Target, a PAAR domain-containing protein: MPAPIRLGDPTTGGGRVISARLGNFATIDGKPVVVRGDRANCQRHHGIFAFLEADDSSTFDDLGIVLQGHRLACGCHALSTLGASFDVTPTAPHAGGVAVAACGRPAV

Starting binder, an antibody Fv: VH: EVQLVQSGAEVKKPGSSVKVSCKASGYTFTDYFMHWVRQAPGQGLEWIGYIYPEDDIPKYAQKFQGRVTLTSDKSTSTAYMELSSLRSEDTAVYYCARDEYGMSLLDVWGQGTTVTVSS VL: DIQMTQSPSSLSASVGDRVTITCRASEHIYLMLSWYQQKPGKVPKLLIYNAKRLQEGVPSRFSGSGSGTDFTLTISSLQPEDVATYYCQHDDLESVTFGQGTRLEIK

Structure prediction before any mutation:
């Protein structure tokens, strides 16, 4: 089961998650969860991009949570810093109709 | 106390430029997006764009692309909006607004700056 | 760009009335909608975010509902201080737009 993404998590594009629209309303280990439409900056693609994919079976306020592997509009994804203790009931992600650019992984 | 304090009113001629400042205090300036929104007399709110001060990355509404420049100065916690090639329909109150949680949730607004464009 | 259409454009109601203002998006925006109040001569104030969450300090008579394309702001019992223009906003950083506004008056 892919781990949830939280505010501040790094991306494969050399950036980090910079928005969390639920704020402190929904947190894991003191960091806000990230939902569909939240943003990360990206060094590789030189901009700020929204998550277009999310797990619509795992929601806060009908907003699907973003899991590791879910893509930003630039094609990159965030890398979860969360440990394995989170319990999420998986289902098929809700894929948007927006074209997603390919992205490479950042060096670890 | 979180505050956004804008520069004073401006009277400009058509074809000139205006630069409005927005000084932030009471929070970490680089952690929040700063938006610019205007309101023409008797009209609704119109989004101009935002800047993310940490990376100095702006985004502009299509209508303003090519005429607006958004910048920030981290050392003074100040955002700037410059609008060029002014026309009479640019007469408006211009607001800066802080974006709570980076999703255009504009939680704190400046007092507004009246820009009047007349010949 | 996503268009946000409010109705009605203006509205008159009595103190104590239940008031409903609607906002329609031109495409599906999930819960990415905020409501703002602007009292005469004042700056706008955030009321509701994520379609239904009350901003801190906002009276509980205000509520929001809806998802997708159709959204509603409700004032359960109108008060004299609620005279204002109300704006919905699509709150996605890729597309930020305000509705045209709904002017609310006491009759």
């Amino acid at each position: 089961m892919p781990a949830p993404i939280r505010l501040g998590d790094p991306t494969t594009g050399g950036g980090r998650v910079i928005s969390a629209r639920l704020g402190n309303f929904a947190t894991i280990d003191g960091k806000p969860v990230v939902v569909r439409g939240d943003r990360a900056n990206c060094q590789r693609h030189h901009g700020i991009f929204a998550f277009l994919e999310a797990d619509d079976s795992s929601t806060f306020d009908d907003l699907g949570i973003v899991l590791q592997g879910h893509r930003l509009a630039c094609g990159c994804h965030a890398l979860s810093t969360l440990g394995a203790s989170f319990d999420v009931t998986p289902t098929a992600p809700h894929a948007g109709g927006v074209a997603v650019a390919a992205c490479g992984r950042p060096a670890v | 106390e979180v505050q956004l304090v804008q520069s004073g009113a401006e009277v400009k001629k058509p074809g000139s430029s205006v630069k409005v400042s927005c000084k932030a205090s009471g929070y970490t300036f680089t952690d929040y997006f700063m938006h610019w929104v205007r309101q023409a007399p008797g009209q609704g709110l119109e989004w101009i764009g935002y800047i993310y001060p940490e990376d100095d990355i702006p985004k502009y509404a299509q209508k303003f692309q090519g005429r607006v420049t958004l910048t920030s100065d981290k050392s003074t916690s100040t955002a700037y909006m410059e609008l060029s090639s002014l026309r009479s329909e640019d007469t408006a109150v211009y607001y800066c607004a802080r974006d709570e949680y980076g999703m255009s949730l504009l939680d704190v607004w400046g007092q507004g700056t009246t820009v009047t464009v007349s010949s | 760009d996503i268009q946000m259409t409010q109705s009605p454009s203006s509205l008159s109601a009595s103190v104590g009335d239940r008031v409903t203002i609607t906002c329609r998006a031109s495409e599906h925006i999930y819960l990415m909608l905020s409501w703002y109040q602007q009292k005469p001569g004042k700056v706008p104030k955030l009321l509701i975010y994520n379609a239904k969450r009350l901003q801190e300090g906002v009276p509980s008579r205000f509520s929001g509902s809806g998802s997708g394309t159709d959204f509603t702001l409700t004032i359960s019992s109108l008060q004299p201080e609620d005279v204002a223009t109300y704006y919905c906003q699509h709150d996605d950083l890729e597309s930020v737009t305000f509705g045209q506004g709904t002017r609310l008056e006491i009759k």

Binder residues are labelled heavy or light, and residues without a chain label belong to the target. Numbering is sequential along each chain rather than by an antibody scheme. Every structure and outcome here was computed, and none was measured at the bench.

The site combined exposed arginines, hydrophobic side chains and an acidic loop. In the starting model, heavy F33 and heavy Y52 rested on I18 and I48, while heavy M103 lay between R21 and R39. Light D91 and light D92 formed salt bridges with R21 and R39, respectively, and light K52 and light R53 paired with D61. Each variant was built on the best design so far, called the template.

Against the target, the variant with light M32Q, light D92W and light L93F was predicted to perform on par with the template. Light Q32 kept the packing on R21. In CDR-L3, light W92 exchanged the R39 salt bridge for packing on R36, G37 and L52, and light F93 reached L52 and A73 while its backbone bonded to R39. The added aromatic surface may only have offset the lost charge pair. The edits were dropped.

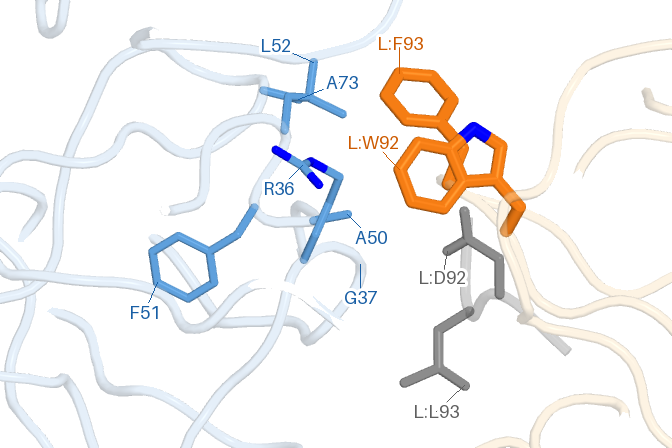
Light L93F and light D92W, old side chains gray and new ones orange, with target R36, G37, A50, F51, L52 and A73 in blue and the old binder overlaid on the new pose. These views use one predicted model apiece and draw its polar contacts as dashes; the text goes by what most predictions agree on, which may be fewer bonds.

The next variant carried heavy F33L, heavy Y50G and light Y49I; predicted affinity matched the template. Heavy L33 in CDR-H1 held I18 but lost I48, heavy G50 gave up a faint I48 contact, and light I49 in the framework still only grazed R21. Packing on I48 seemed dispensable, or was balanced by gains such as heavy I57 on H46. The template stayed.

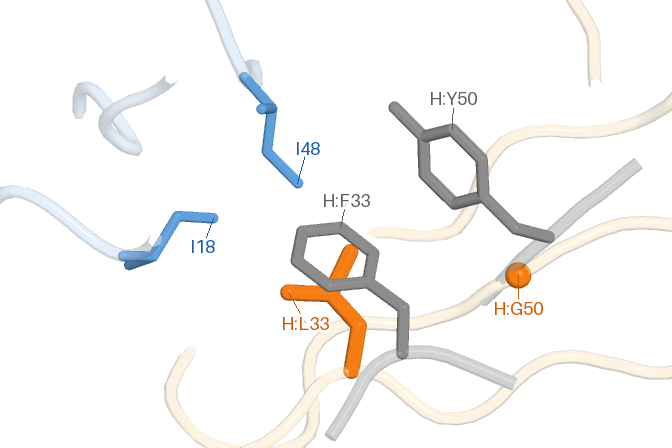
Heavy F33L and heavy Y50G beside target I18 and I48.

In our computational screen, heavy Y101F was predicted to leave binding about the same. This CDR-H3 residue bonded backbone to backbone with A20 and packed on G23. Neither contact needed the hydroxyl, and both survived. The edit was not kept.

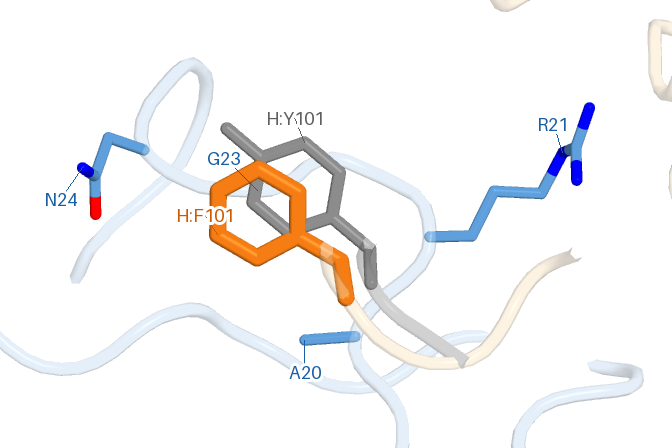
Heavy Y101F with target A20, R21, G23 and N24.

Heavy M103P weakened predicted binding to the target. The methionine had stretched from CDR-H3 across S19, R21, G37, D38 and R39, whereas the proline variant could not be placed reliably. Proline restricts the backbone and lacks an amide hydrogen, so it may have distorted the loop. It was discarded.

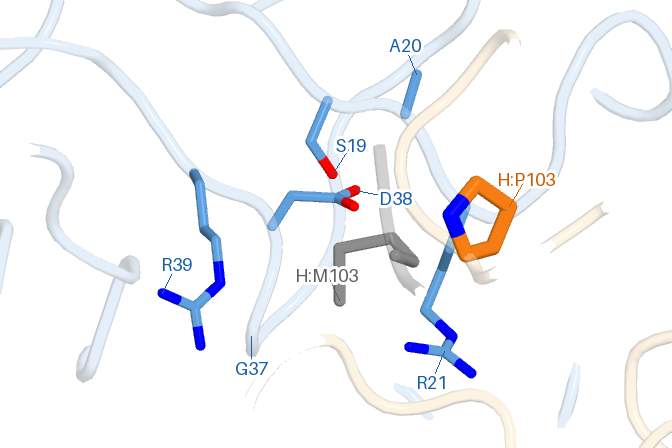
Heavy M103P with target S19, A20, R21, G37, D38 and R39.

Relative to the template, heavy Y101R was expected to bind about the same. Arginine kept the A20 backbone bond and the G23 contact, and added packing on A20 and R21, while light K52 lost its salt bridge to D61. Tolerance of such a different side chain suggested that the backbone mattered most here. Tyrosine stayed.

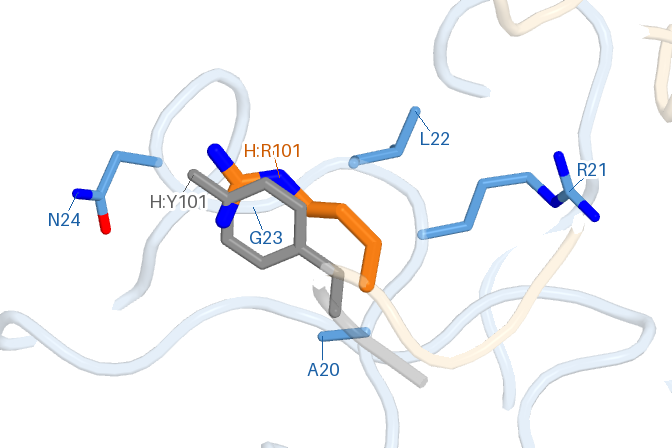
Heavy Y101R along target A20, R21, L22, G23 and N24.

The heavy Y52F variant bound the target better, as modelled. The CDR-H2 tyrosine had hydrogen-bonded to R16 and packed on I18 and I48, but phenylalanine merely brushed R16. The pose shifted: heavy F33 left I18 and I48, while heavy Y101 gained packing on L7 and I18 and a bond to the V17 backbone. Removing the hydroxyl may have freed the binder to settle differently. This variant became the template.

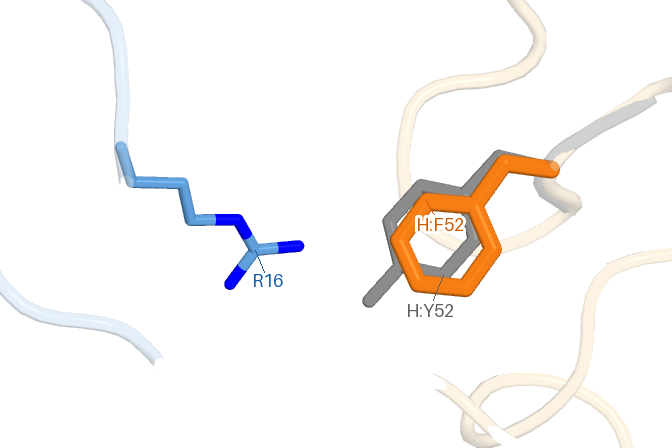
Heavy Y52F near target R16, with the old binder overlaid on the new pose.

Against the target, light L93V was predicted to perform worse than the template. Leucine had packed on I18 in the new pose; the shorter valine met A50 as the binder moved again. Heavy Y101 lost V17 and I18, and heavy G102 lost a backbone bond with I18, which may have outweighed the return of heavy F33 to I18 and I48. Leucine was retained.

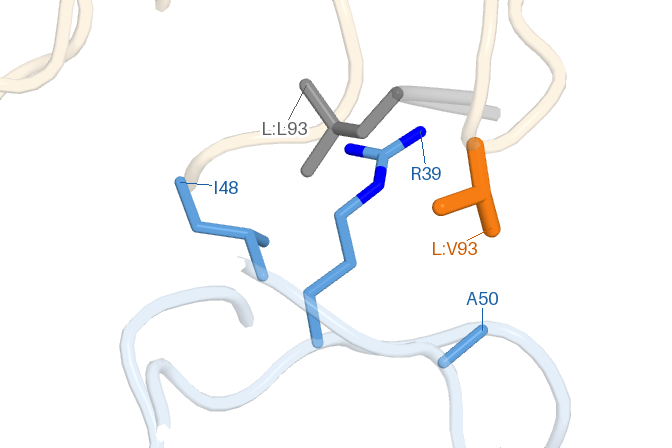
Light L93V with target R39, I48 and A50, the old binder overlaid on the new pose.

The next variant carried heavy F52M, light L31I and light D92N; predicted affinity fell relative to the template. Heavy M52 grazed I18 instead of R16, and light I31 preserved packing on D61 and L63. Neutral light N92 lost the salt bridge, packing and backbone bond that aspartate had made with R39. That was a plausible cost, but the pose also moved and no edit was isolated. None was kept.

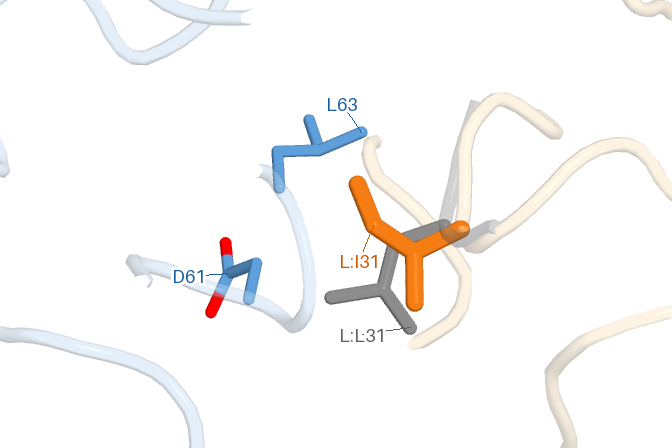
Light L31I beside target D61 and L63, the old binder overlaid on the new pose.

In our screen, light Y30R, light L31F and light M32F together were predicted to strengthen binding. The pose shifted with this remodelled CDR-L1. Light Y30 had packed on R36, G37 and L63, whereas light R30 only skirted D61, D62 and L63. Light F31 added R21 to its D61 and L63 contacts, and light F32 kept R21 while trading G37 for L63. Across the interface, heavy T30 and heavy D31 engaged R16.

Aromatic rings suit both an arginine's flat face and a leucine, and a positive charge suits an acidic loop, though the gain could not be assigned to one edit. All three entered the template.

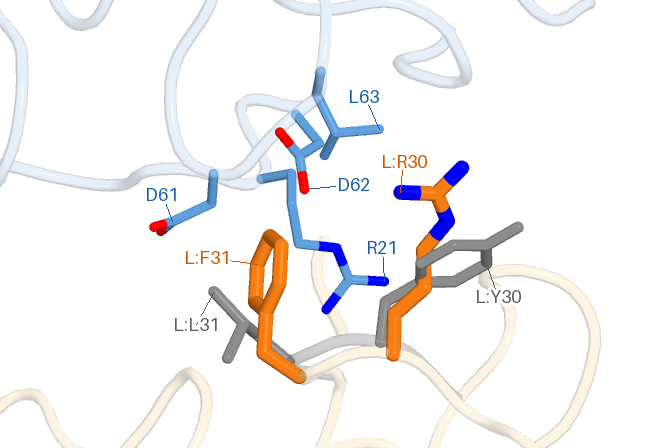
Light L31F and light Y30R with target R21, D61, D62 and L63, the old binder overlaid on the new pose.

Heavy Y101F with light L93V and light E94D left predicted binding essentially unchanged. Heavy F101 lost the N24 hydrogen bond and L7 packing but kept its A20 backbone bond. Light V93 retained only packing on R39, and the shorter light D94 lost glutamate's salt bridge to R39. These contacts appeared to contribute little, or were offset by a new bond from light N50 to R21. The template stood.

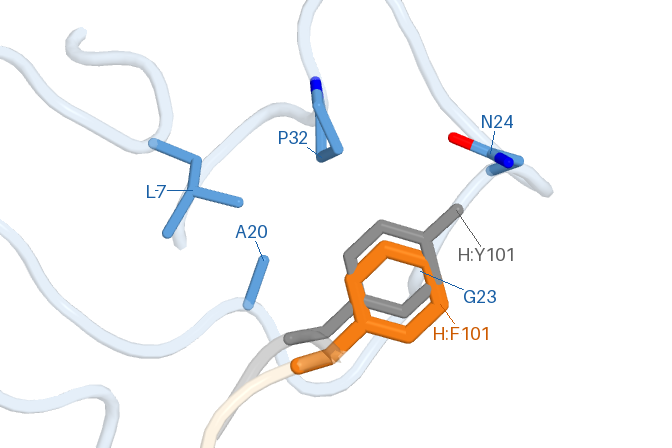
Heavy Y101F with target L7, A20, G23, N24 and P32.

Relative to the template, light R30F was expected to bind far worse. Arginine had lightly touched D61, D62 and L63, and phenylalanine made no lasting contact. Heavy Y50 and light L93 also lost hydrogen bonds to R39. The faint direct contacts did not explain so large a drop; longer-range attraction to the acidic loop may have mattered. Arginine stayed.

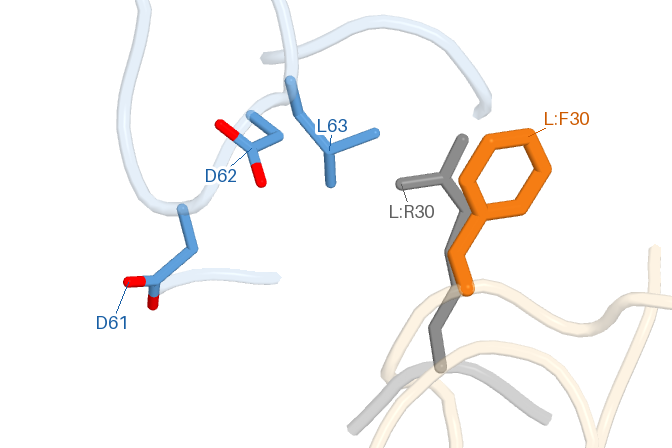
Light R30F near target D61, D62 and L63.

The light L93V variant, made on the current template, bound about equally in the prediction. Valine still packed on R39 but lost leucine's R21 contact and backbone bond to R39, while light N50 gained a bond to R21. The same edit had hurt when leucine rested on I18, so its effect seemed to depend on the pose. It was not carried forward.

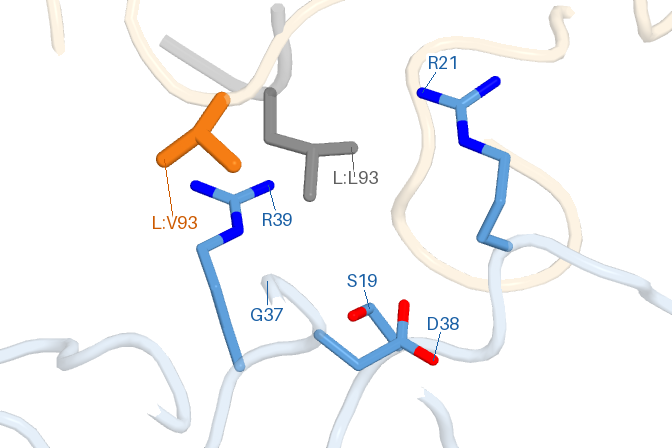
Light L93V with target S19, R21, G37, D38 and R39.

Against the target, heavy G102L was predicted to perform far worse than the template. Glycine had grazed I18, S19 and R39, and leucine made similarly faint contacts with I18, S19 and R21. Heavy Y50 lost its R39 bond and heavy I57 left I48. CDR-H3 may have needed glycine's small size or backbone freedom at this point. The edit was rejected.

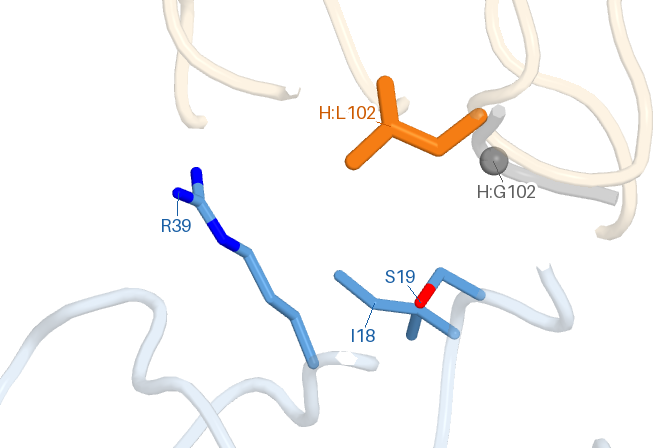
Heavy G102L beside target I18, S19 and R39.

The next variant carried heavy Y101F alone; predicted affinity matched the template. The N24 hydrogen bond and L7 contact again disappeared, while the A20 backbone bond and packing on G23, N24 and P32 remained. The hydroxyl looked dispensable in this pose too. The template was unchanged.

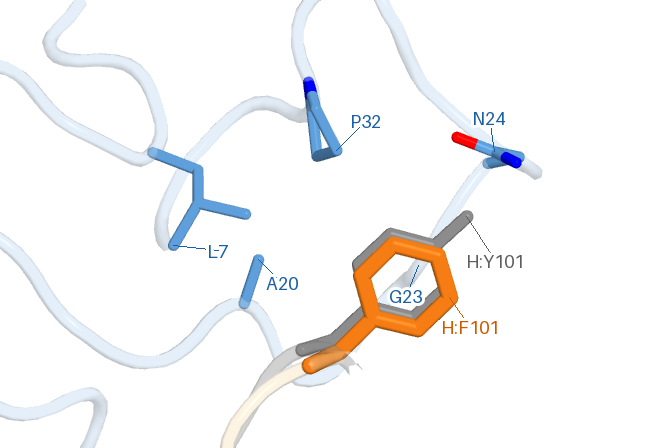
Heavy Y101F among target L7, A20, G23, N24 and P32.

In our screen, heavy G102H, heavy M103Y and light R53I were predicted to weaken binding greatly. Heavy H102 reached G23, and heavy Y103 added R39 to its R21 contact. In CDR-L2, light I53 touched H94 in place of arginine's F25 packing and D61 salt bridge. Light D91 also lost its salt bridge with R21. Replacing the glycine was a likely contributor, given heavy G102L, but the lost charge pairs could also have counted. All three edits were dropped.

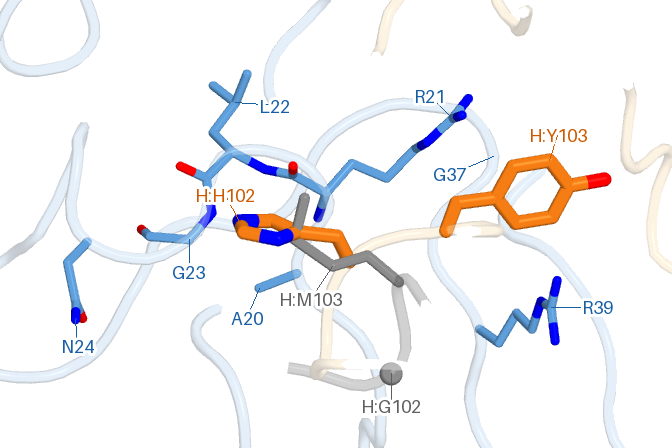
Heavy M103Y and heavy G102H with target A20, R21, L22, G23, N24, G37 and R39.

Light Y49F left modelled binding about where it was. The framework tyrosine had only skimmed L22, N24 and F25, and phenylalanine made no steady contact, so there was apparently little to lose. Tyrosine was kept.

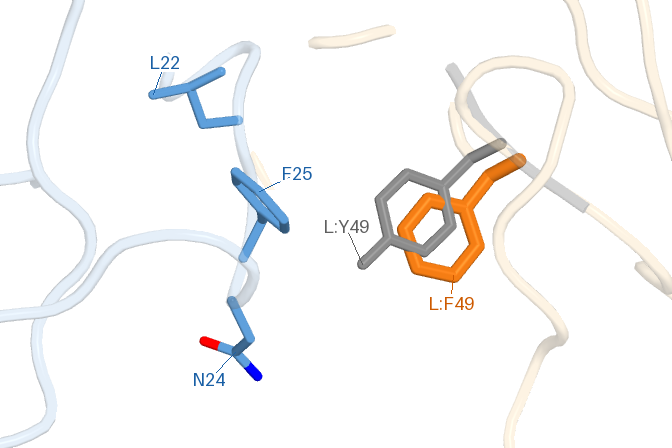
Light Y49F near target L22, N24 and F25.

Relative to the template, heavy M103A was expected to bind better. By this stage methionine packed only on R21, and alanine preserved that contact. Light D91 gained a backbone hydrogen bond to R21, while heavy Y101 lost its bond to N24. The smaller side chain may have let R21 settle against the light chain without the backbone restrictions of proline. This variant became the template.

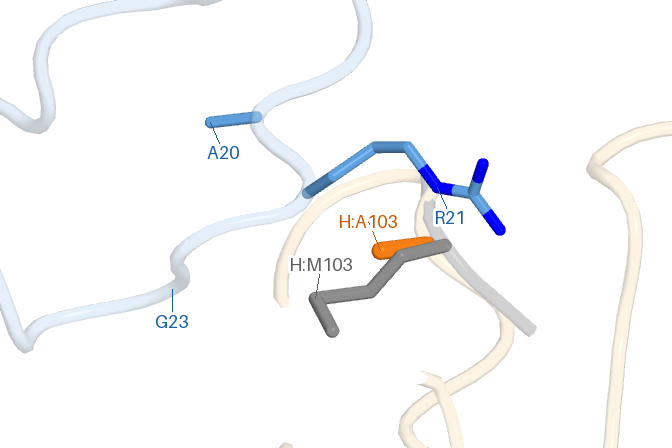
Heavy M103A with target A20, R21 and G23.

The variant with heavy D55H, heavy G102Y and light F31T bound far worse, as computed. Heavy H55 preserved aspartate's hydrogen bond and packing with N41. Heavy Y102 packed on A20 and G23 but lost glycine's backbone bond to R39. Light T31 only brushed D61 and L63, where phenylalanine had packed on both and on L22. Added bulk in CDR-H3 and the missing CDR-L1 ring were both plausible causes. The edits were discarded.

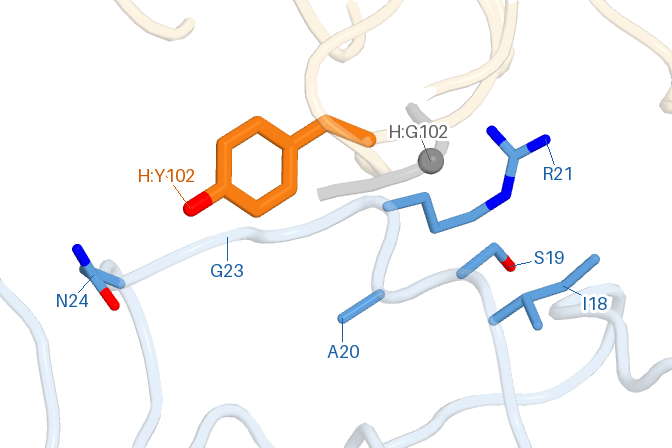
Heavy G102Y with target I18, S19, A20, R21, G23 and N24.

The best design carried heavy Y52F, heavy M103A, light Y30R, light L31F and light M32F. It was predicted to bind far better than the start, with a confidently modelled interface.

Final sequence: VH: EVQLVQSGAEVKKPGSSVKVSCKASGYTFTDYFMHWVRQAPGQGLEWIGYIFPEDDIPKYAQKFQGRVTLTSDKSTSTAYMELSSLRSEDTAVYYCARDEYGASLLDVWGQGTTVTVSS VL: DIQMTQSPSSLSASVGDRVTITCRASEHIRFFLSWYQQKPGKVPKLLIYNAKRLQEGVPSRFSGSGSGTDFTLTISSLQPEDVATYYCQHDDLESVTFGQGTRLEIK

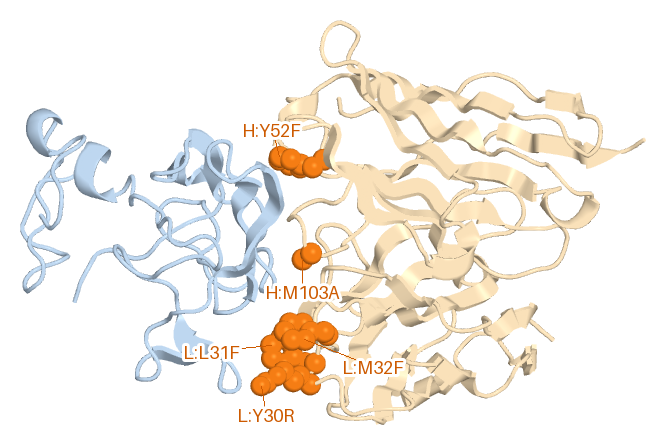
The final complex, target pale blue and binder pale orange, with side chains that differ from the start shown as orange spheres.

For this target, the predictions favored a binder that enclosed R21, with an acid at light D91, a ring at light F32 and a small side chain at heavy A103. Beside the D61–L63 loop they favored positive light R30 with aromatic light F31 and light F32, although only the arginine was tested alone. Hydrophobic heavy F33, heavy F52 and heavy I57 covered the I18 and I48 patch, with phenylalanine preferred to tyrosine at heavy 52, and acidic heavy D31 and heavy E54 paired with R16.

In CDR-H3, backbone contacts seemed to matter more than bulk. Heavy 101 bonded to A20 as tyrosine, phenylalanine or arginine, whereas heavy 102, bonded to R39, fared best as glycine. The changes to avoid, by these predictions, were a large side chain at heavy 102, proline at heavy 103, and phenylalanine in place of the arginine at light 30.